Variants of an antibody Fv against a Vibrionaceae DUF3634 domain

The target is a DUF3634 domain-containing protein from Vibrionaceae, and the binder is an antibody Fv, a paired heavy and light variable domain. Every structure and every effect on binding described here was predicted by computation; none was measured at the bench. Residues are numbered sequentially along each chain.

Target sequence: MEYFLAGSFIALFAYLFIDRPILLIKFKDGRLLKKKGKIPHGFLHDCEEINKRTPVNGTIKVYRNRFTPAKLVLSKGIDHKVQQRIRNVFPYKSFK

Starting design: VH: EVQLVQSGAEVKKPGASVKVSCKASGYTSTGSIAHWVRQAPGQGLEWMGRINLYDGETNYAQKFQGRVTMTRDTSISTAYMELSRLRSDDTAVYYCARLLPDYWGQGTLVTVSS VL: QSVLTQPPSVSEAPRQRVTISCSGSSSNFGDYDFHWYQQLPGKAPKLLIYYDSDRPAGVSDRFSGSKSGTSASLAISGLQSEDEADYYCAAQSLSNTYWVFGGGTKLTVL

Computed backbone of the complex, before any changes:
């Protein structure tokens, strides 16, 4: 009984304090598989255009930070040049 | 389907300023980046700068730094380019563009003459 | 700041192949995307090649692009009179978001 309750509290506490993305976009095999959060329409459009020309194949996540500009996180499977094309269109200041 | 519609031709005197508008119309947004490119008569294309339409961040070509201001009004899907302290060699067609994908406005002729 | 140098003009006979060069000034960045635009007289430019060698939908496979180091090339095969235009290379810096256009090349089909 005590181990289950302690484990549940630890899990709940970790869940509440784990930093989570405020938006997520996932592409695979030239397709948009998943989008979550409020995504600026222009940014989503730009990502879809980049994906059409050279497939993204990975995730695009954004984290809001209180003390710094929004953080764009791109999965390592995305080609380096494609990552830079995404960074060049991201509206960093819209989230701060 | 997607169109960039620019304001009309302008005639200006040296020392004045000009502000060209570019309204996006169509089914969806044309992306987050608006570019301005000019072309003097009989000359090549010249990149002036860009603006991110969502956060207003600008990057200007060094040649125009201090004379150009790019702004936007997101409520009406419109970008603006203002060029100050005009001189005769600023006579050109001014384009707004998305460059990639390539959506171009129709161009705005600005003539600077005394 | 980068400078892109193109020949001012090139010419070639119909049905032949022509190549237009675009030479970048020395730069330690090395990480540019090259694009090519066609401009017909009195018209806005049209994208022919992006990301060095890719074609947008609707652009003929007679147009091809390549990159070597800081230089890019546009090749046009099977020349037609409709190909007479000005051709501009453009380089997009990925590190600082800046663009630069070459001076343009006037293509004449003789």
């Amino acid at each position: 009984m005590e181990y289950f309750l302690a484990g549940s509290f630890i899990a709940l506490f970790a869940y509440l304090f784990i930093d989570r993305p405020i938006l997520l976009i996932k592409f695979k095999d030239g397709r948009l598989l998943k989008k979550k959060g409020k995504i600026p329409h222009g940014f989503l459009h730009d990502c879809e255009e980049i994906n059409k020309r050279t497939p993204v194949n990975g995730t695009i996540k954004v984290y809001r930070n209180r003390f710094t500009p929004a953080k764009l996180v791109l999965s390592k499977g995305i080609d380096h040049k494609v990552q830079q094309r995404i960074r060049n269109v991201f509206p960093y200041k819209s989230f701060k | 389907e997607v169109q960039l519609v620019q304001s009309g031709a302008e005639v200006k005197k040296p020392g004045a300023s000009v502000k060209v508008s570019c309204k996006a119309s169509g089914y969806t947004s044309t992306g987050s980046i608006a570019h301005w490119v000019r072309q003097a008569p009989g000359q090549g294309l010249e990149w002036m700068g860009r603006i991110n339409l969502y956060d207003g961040e600008t990057n200007y070509a060094q040649k125009f730094q201090g004379r150009v201001t790019m702004t936007r009004d997101t409520s009406i899907s419109t970008a603006y380019m203002e060029l100050s302290r005009l001189r005769s060699d600023d006579t050109a067609v001014y384009y707004c563009a998305r460059l990639l994908p390539d959506y171009w406005g129709q161009g705005t002729l600005v003539t600077v003459s005394s | 700041q980068s400078v892109l140098t193109q020949p001012p003009s090139v010419s070639e006979a119909p049905r032949q192949r022509v190549t237009i060069s675009c030479s970048g000034s020395s730069s330690n960045f090395g990480d540019y995307d090259f694009h090519w635009y066609q401009q017909l007289p009195g018209k806005a430019p049209k994208l022919l090649i992006y990301y060095d060698s890719d074609r947008p939908a609707g652009v003929s496979d007679r147009f091809s692009g390549s990159k070597s180091g800081t230089s890019a090339s546009l090749a046009i095969s099977g020349l037609q009179s409709e190909d007479e235009a000005d051709y501009y290379c453009a380089a997009q810096s990925l590190s600082n978001t800046y663009w630069v256009f070459g001076g343009g090349t006037k293509l004449t089909v003789l």

In its modelled pose, the starting Fv sat across target residues 40 to 54 and 81 to 94. On the heavy chain, S32 hydrogen-bonded to target D46 through both backbone and side chain, and I33 packed against V89. R50 reached the backbone of N88, N52 lay on P91, and Y54 covered P40, G42 and P91 while hydrogen-bonding to G42 and S94. D55 packed on P91 and K93 and hydrogen-bonded to the backbone of Y92 and K93. The light chain faced a basic patch: D33 formed salt bridges with K81 and R85, D52 formed another with K81, and Y50 and Y51 packed on R53, Y51 also touching R85. L94 lay on K81 and Q84, its backbone bonded to N88, and T97 packed on N88. Light K67 sat near K81, an unfavorable pairing of like charges. This design was the first reference.

1. The first variant carried light Y51L, in CDR-L2. The tyrosine had packed on target R53 and R85. The variant ranked far lower, and the reference stood. The model gave no reliable placement for L51, so its contacts cannot be read. Leucine can also pack against arginine side chains, so the old contacts alone do not explain so large a drop.

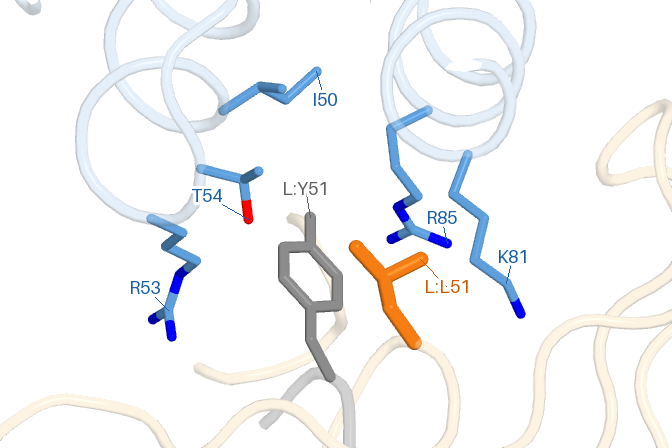
Light Y51L near target I50, R53, T54, K81 and R85, with the old side chain gray, the new one orange and the target's residues blue. Only one of the repeated predictions is pictured each time, with dashes for its possible hydrogen bonds; some don't hold up in repeat predictions, and the text doesn't count them.

2. Two changes came together here: heavy S32R in CDR-H1 and light D52Y in CDR-L2. S32 had hydrogen-bonded to target D46, and D52 had formed a salt bridge with K81. This was a far poorer predicted binder, and the reference was kept. Neither new residue was placed reliably. Loss of the negative charge facing K81 may have contributed, but the pair cannot be separated.

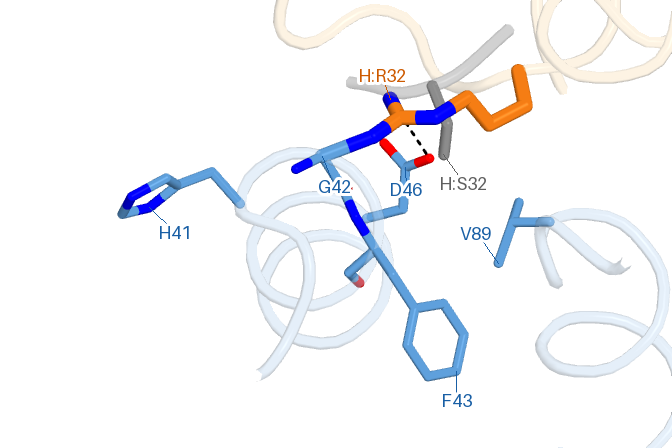
Heavy S32R near target H41, G42, F43, D46 and V89.

3. Light Y32N, in CDR-L1, replaced a tyrosine that had made only slight contact with target K81. The change ranked lower, so the reference did not move. N32 had no dependable position in the model. With so little contact to lose, the interface does not show why the swap was unfavorable.

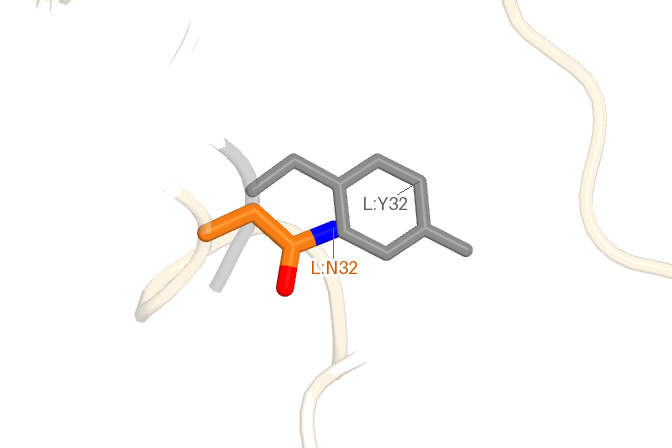
Light Y32N, with no target residue close enough to be drawn.

4. The next variant combined light Y32W with light L94F, in CDR-L3. Y32 had grazed target K81; L94 had packed on K81 and Q84, with a backbone hydrogen bond to N88. Predicted binding was far poorer, and the reference remained. Neither aromatic residue was placed with confidence. Both are bulkier than what they replaced, so crowding is possible, though the two effects cannot be told apart.

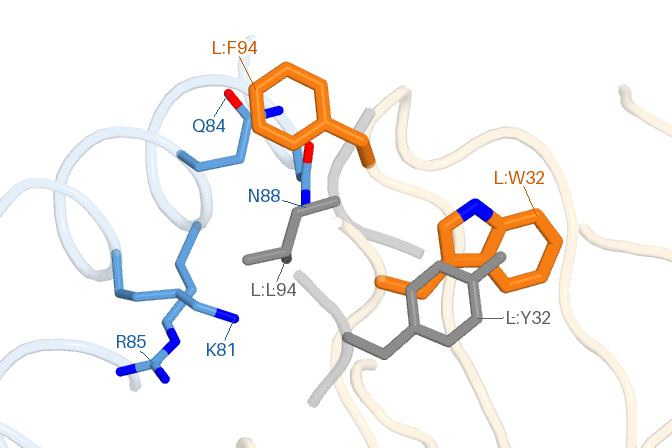
Light L94F and light Y32W near target K81, Q84, R85 and N88.

5. Light Q92P and light L94D were made together in CDR-L3. Q92 had only brushed target N88, while L94 had its packing on K81 and Q84 and its backbone bond to N88. Once more the variant ranked far lower, leaving the reference unchanged. The new contacts could not be resolved. An aspartate near K81 might seem favorable by charge, but it gives up leucine's nonpolar surface, which may have mattered; the proline may share the blame.

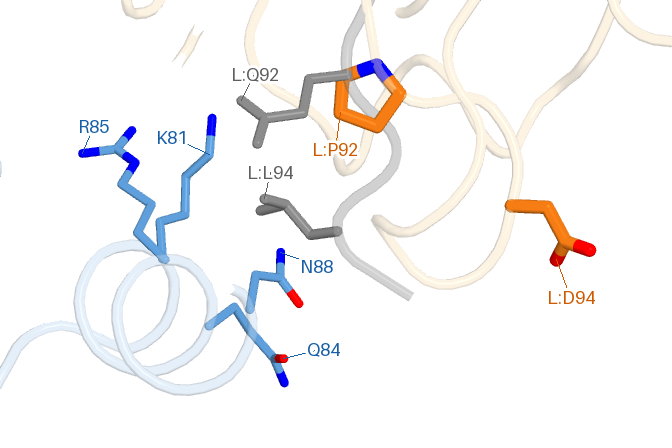
Light L94D and light Q92P laid onto the earlier design's pose, near target K81, Q84, R85 and N88.

6. Heavy Y54L and heavy D55E altered neighbors in CDR-H2. Y54 had packed on target P40, G42 and P91 and hydrogen-bonded to G42 and S94; D55 had packed on P91 and K93 and bonded to the backbone of Y92 and K93. A far poorer predicted binder resulted, and the reference held. No reliable new contacts were available. Leucine cannot supply tyrosine's side-chain hydrogen bond to G42, a likely cost, but D55E could also be responsible.

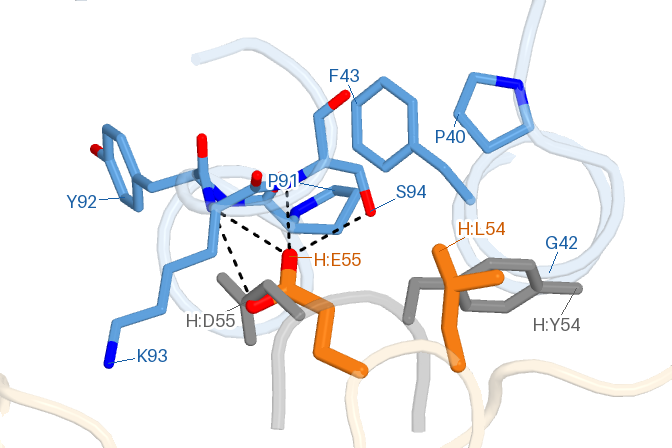
Heavy D55E and heavy Y54L near target P40, G42, F43, P91, Y92, K93 and S94.

7. Heavy D55E appeared again, now with heavy S29Y in CDR-H1. S29 had only skimmed target G42 and H45, while D55 had its contacts with P91, Y92 and K93. The pair ranked far lower, and the reference stayed in place. Neither residue was confidently positioned. Glutamate keeps the negative charge but is longer, so its reach may not suit this spot; the added tyrosine is an equally open explanation.

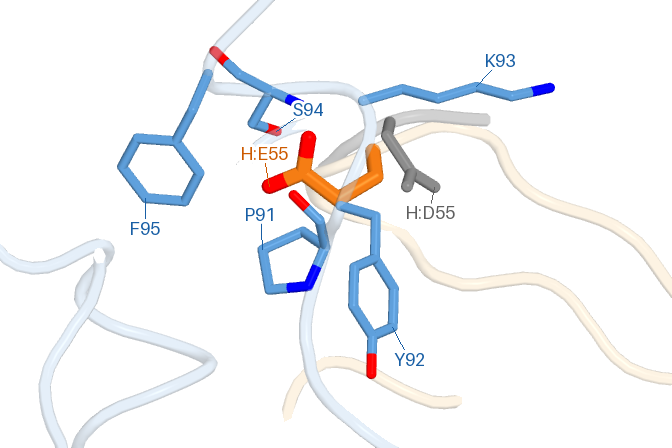
Heavy D55E laid onto the earlier design's pose, near target P91, Y92, K93, S94 and F95.

8. This variant joined heavy S32G to light Y51L. S32 had bonded to target D46 through side chain and backbone, and Y51 had packed on R53 and R85. It was a far poorer predicted binder and was not carried forward. The model could not settle either new residue. Glycine has no side chain to replace serine's hydrogen bond, which probably hurt, although Y51L was present too.

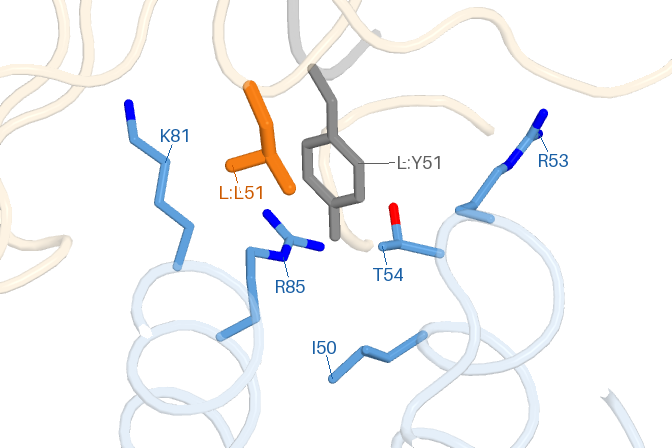
Light Y51L near target I50, R53, T54, K81 and R85.

9. Light N96T, in CDR-L3, changed a residue with no lasting contact with the target. The variant ranked far higher and became the new reference. T96 made no lasting contact either, so the interface offers no direct explanation for this large gain. An indirect effect is possible but not shown.

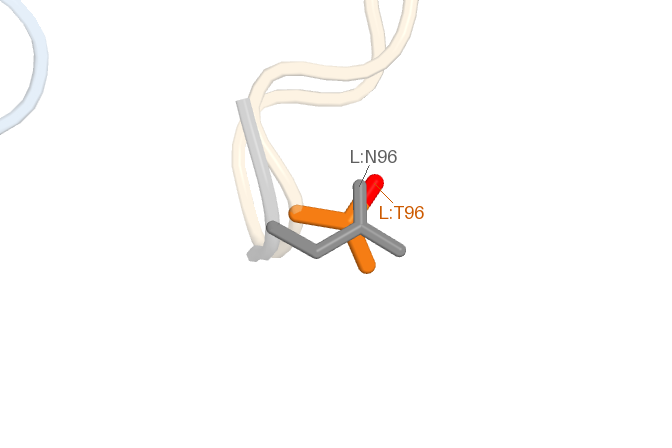
Light N96T, with no target residue close enough to be drawn.

10. On the reference now carrying T96, light S95K changed the neighboring residue, which had no steady target contact. The result ranked lower, and the T96 design remained the reference. K95 made no steady contact, while heavy E57 lost its packing on target K93 and light Y32 lost a backbone hydrogen bond to K81. Adding positive charge near a basic patch is a plausible cause.

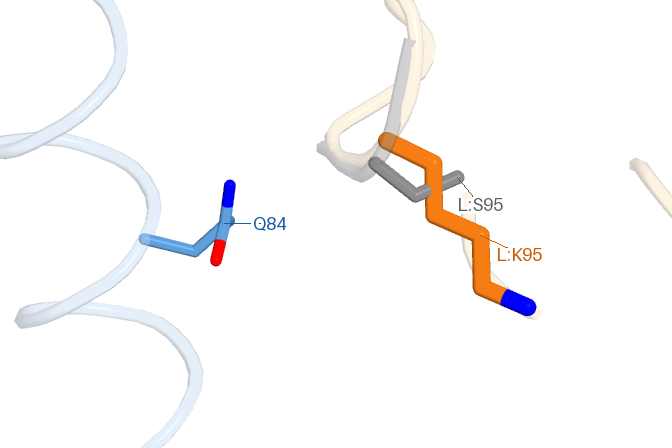
Light S95K near target Q84.

11. Heavy D55N changed only the CDR-H2 aspartate, which still packed on target P91 and K93 and hydrogen-bonded to the backbone of Y92 and K93. Predicted binding was far poorer, and the reference was retained. N55 had no trustworthy placement. Asparagine is close in size but neutral, so the drop is consistent with a need for negative charge beside K93.

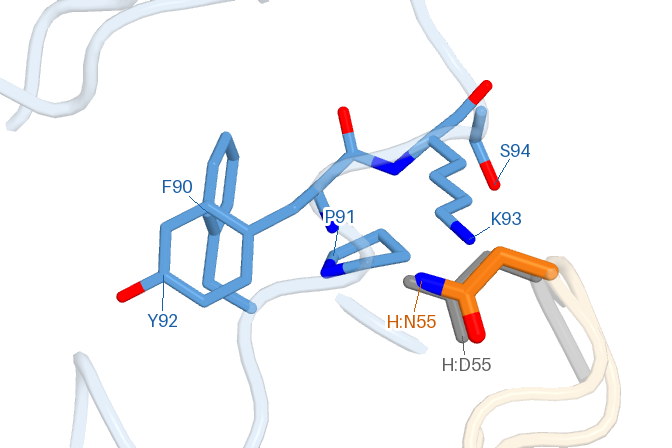
Heavy D55N near target F90, P91, Y92, K93 and S94.

12. Light Y50D replaced a framework tyrosine that packed on target R53 and hydrogen-bonded to it. The variant ranked far lower, so the reference stood. D50 could not be placed reliably. Its charge is opposite to that of R53, yet this did not rescue the design; loss of the broad aromatic surface is the likelier reason.

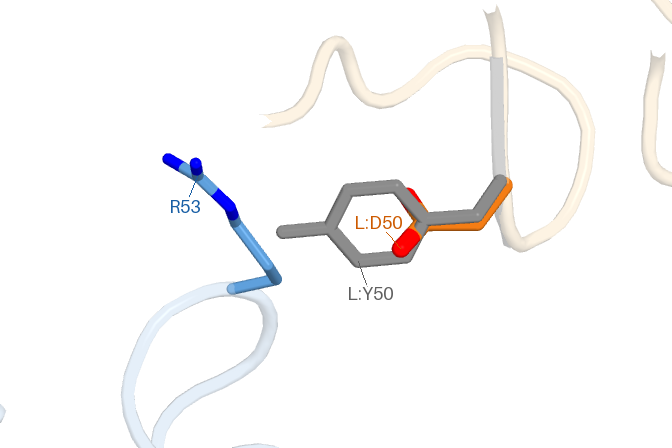
Light Y50D laid onto the earlier design's pose, near target R53.

13. Light Y51L came back with light T97G. Y51 had packed on target R53 and R85, and T97 on N88. This pair made a far poorer predicted binder, and the reference was unchanged. Neither new contact could be read. Glycine removes the threonine side chain that met N88, a possible loss, but the two changes were not separated.

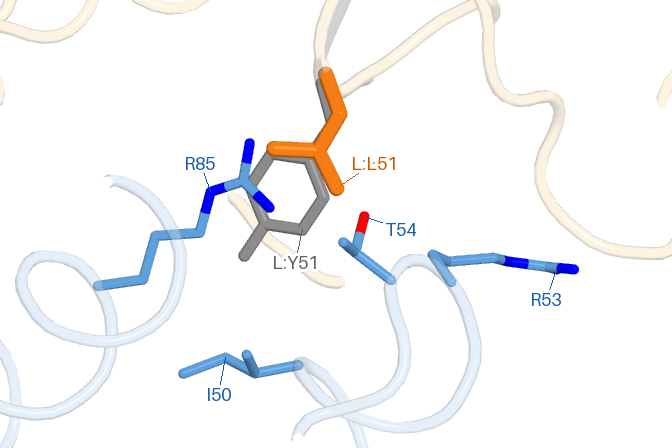
Light Y51L laid onto the earlier design's pose, near target I50, R53, T54 and R85.

14. Heavy E57I, in CDR-H2, was paired with light G30E, in CDR-L1. E57 had packed on target K93 and formed a salt bridge with it; G30 had no steady contact. The variant ranked higher, and both changes entered the reference. I57 still packed on K93 without the salt bridge, E30 made no steady contact, and light Y32 lost its backbone bond to K81. These contacts do not explain the gain, nor which change produced it.

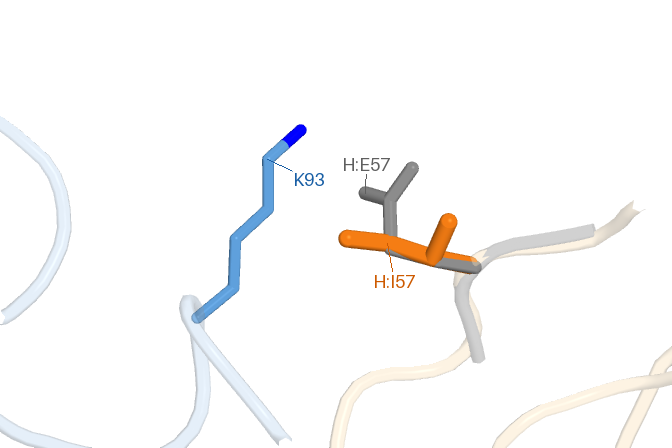
Heavy E57I near target K93.

15. Heavy G31S, in CDR-H1, altered a glycine that lightly touched target G42, H45 and D46. Predicted binding became far poorer, and the reference was kept. S31 still grazed H45 and D46. Heavy Y27 gained contacts with H45 and E49, and heavy L99 with D46, but S32 lost its side-chain hydrogen bonds to the backbone of G42 and F43, and heavy P101 left E49. The added side chain may have disturbed this close-fitting loop.

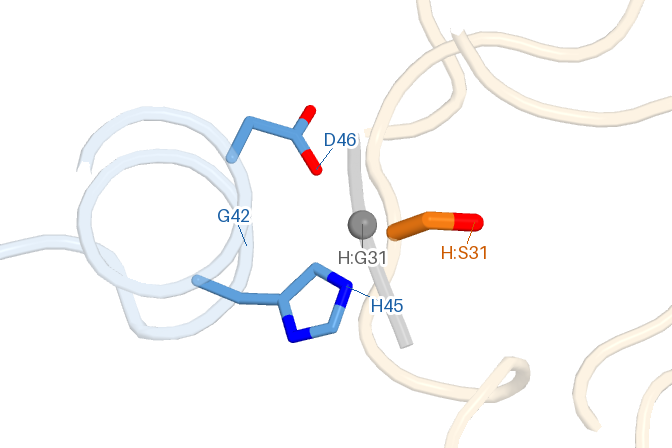
Heavy G31S near target G42, H45 and D46.

16. Heavy S32A tested the adjacent position alone. S32 had used its side chain to hydrogen-bond to target D46 and to the backbone of G42 and F43, while its own backbone also bonded to D46. The variant ranked lower, and the reference did not change. A32 kept the backbone bond and packed on G42. Alanine lacks the hydroxyl, so the loss of those side-chain bonds is the probable reason.

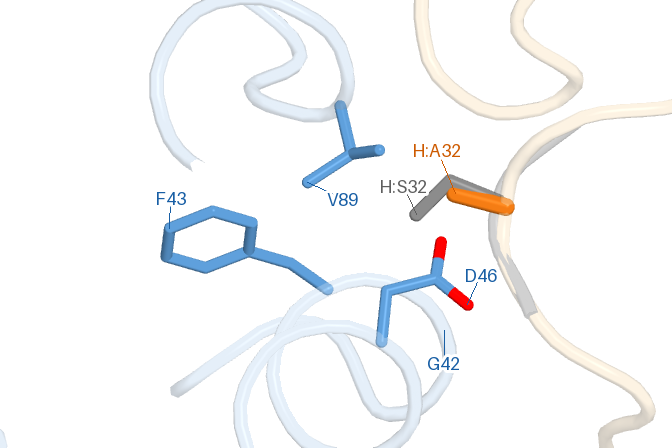
Heavy S32A near target G42, F43, D46 and V89.

17. Light Y51L was made once more, alone, on the reference carrying light T96 and E30 and heavy I57. Here Y51 packed on target R53. This time the change gave a better predicted binder and was carried forward. L51 packed on both R53 and R85, and heavy L100 gained packing on D46, E49 and I50. That extra nonpolar contact may account for the gain. The opposite result on the starting design suggests dependence on the background, though which earlier change mattered was not isolated.

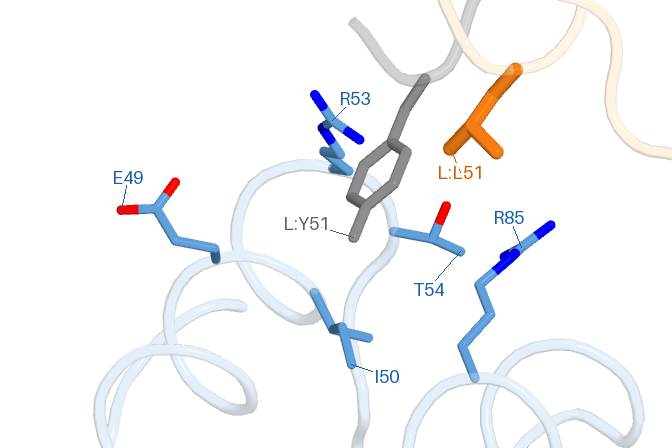
Light Y51L near target E49, I50, R53, T54 and R85.

This last variant was the best design overall, ranking far higher than the starting Fv. It differs by heavy E57I and light G30E, Y51L and N96T.

Final design: VH: EVQLVQSGAEVKKPGASVKVSCKASGYTSTGSIAHWVRQAPGQGLEWMGRINLYDGITNYAQKFQGRVTMTRDTSISTAYMELSRLRSDDTAVYYCARLLPDYWGQGTLVTVSS VL: QSVLTQPPSVSEAPRQRVTISCSGSSSNFEDYDFHWYQQLPGKAPKLLIYLDSDRPAGVSDRFSGSKSGTSASLAISGLQSEDEADYYCAAQSLSTTYWVFGGGTKLTVL

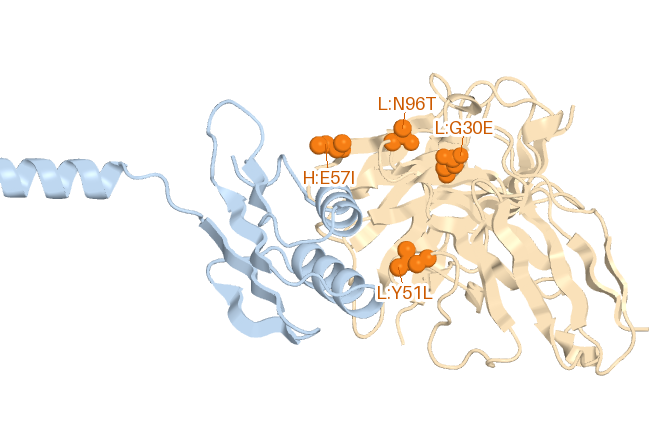
The whole final complex, with the target pale blue, the binder pale orange and the side chains that differ from the start shown as orange spheres.

What this target wants from a binder, as far as the predictions go, is a close polar fit on one side and a mix of negative charge and broad packing on the other. At heavy 32, near target D46 and the backbone of G42 and F43, they favor a small residue with a hydroxyl: alanine alone was poorer, and glycine and arginine failed in pairs. Glycine is favored next door at heavy 31. Heavy D55 is the clearest charged requirement, since asparagine alone was far poorer; glutamate also failed, but only in company. Heavy Y54 seems worth keeping for its packing and hydrogen bonds, though it was never tested alone.

Around target R53, K81 and R85, the predictions favor tyrosine at light 50 and discourage aspartate there, so opposite charge is no substitute for packing surface. Light D33, which keeps its salt bridges to K81 and R85 in the final model, was never varied. Leucine at light 51 is favored only in the final background. Light L94 and T97 look useful against K81, Q84 and N88, but their replacements were tried only in pairs. Light Y32 is better left alone, even though its contact is slight, and added positive charge at light 95 is best avoided.

Threonine at light 96 is strongly favored for reasons the contacts do not reveal. Heavy I57 and light E30 are favored as a pair, with their separate contributions unknown.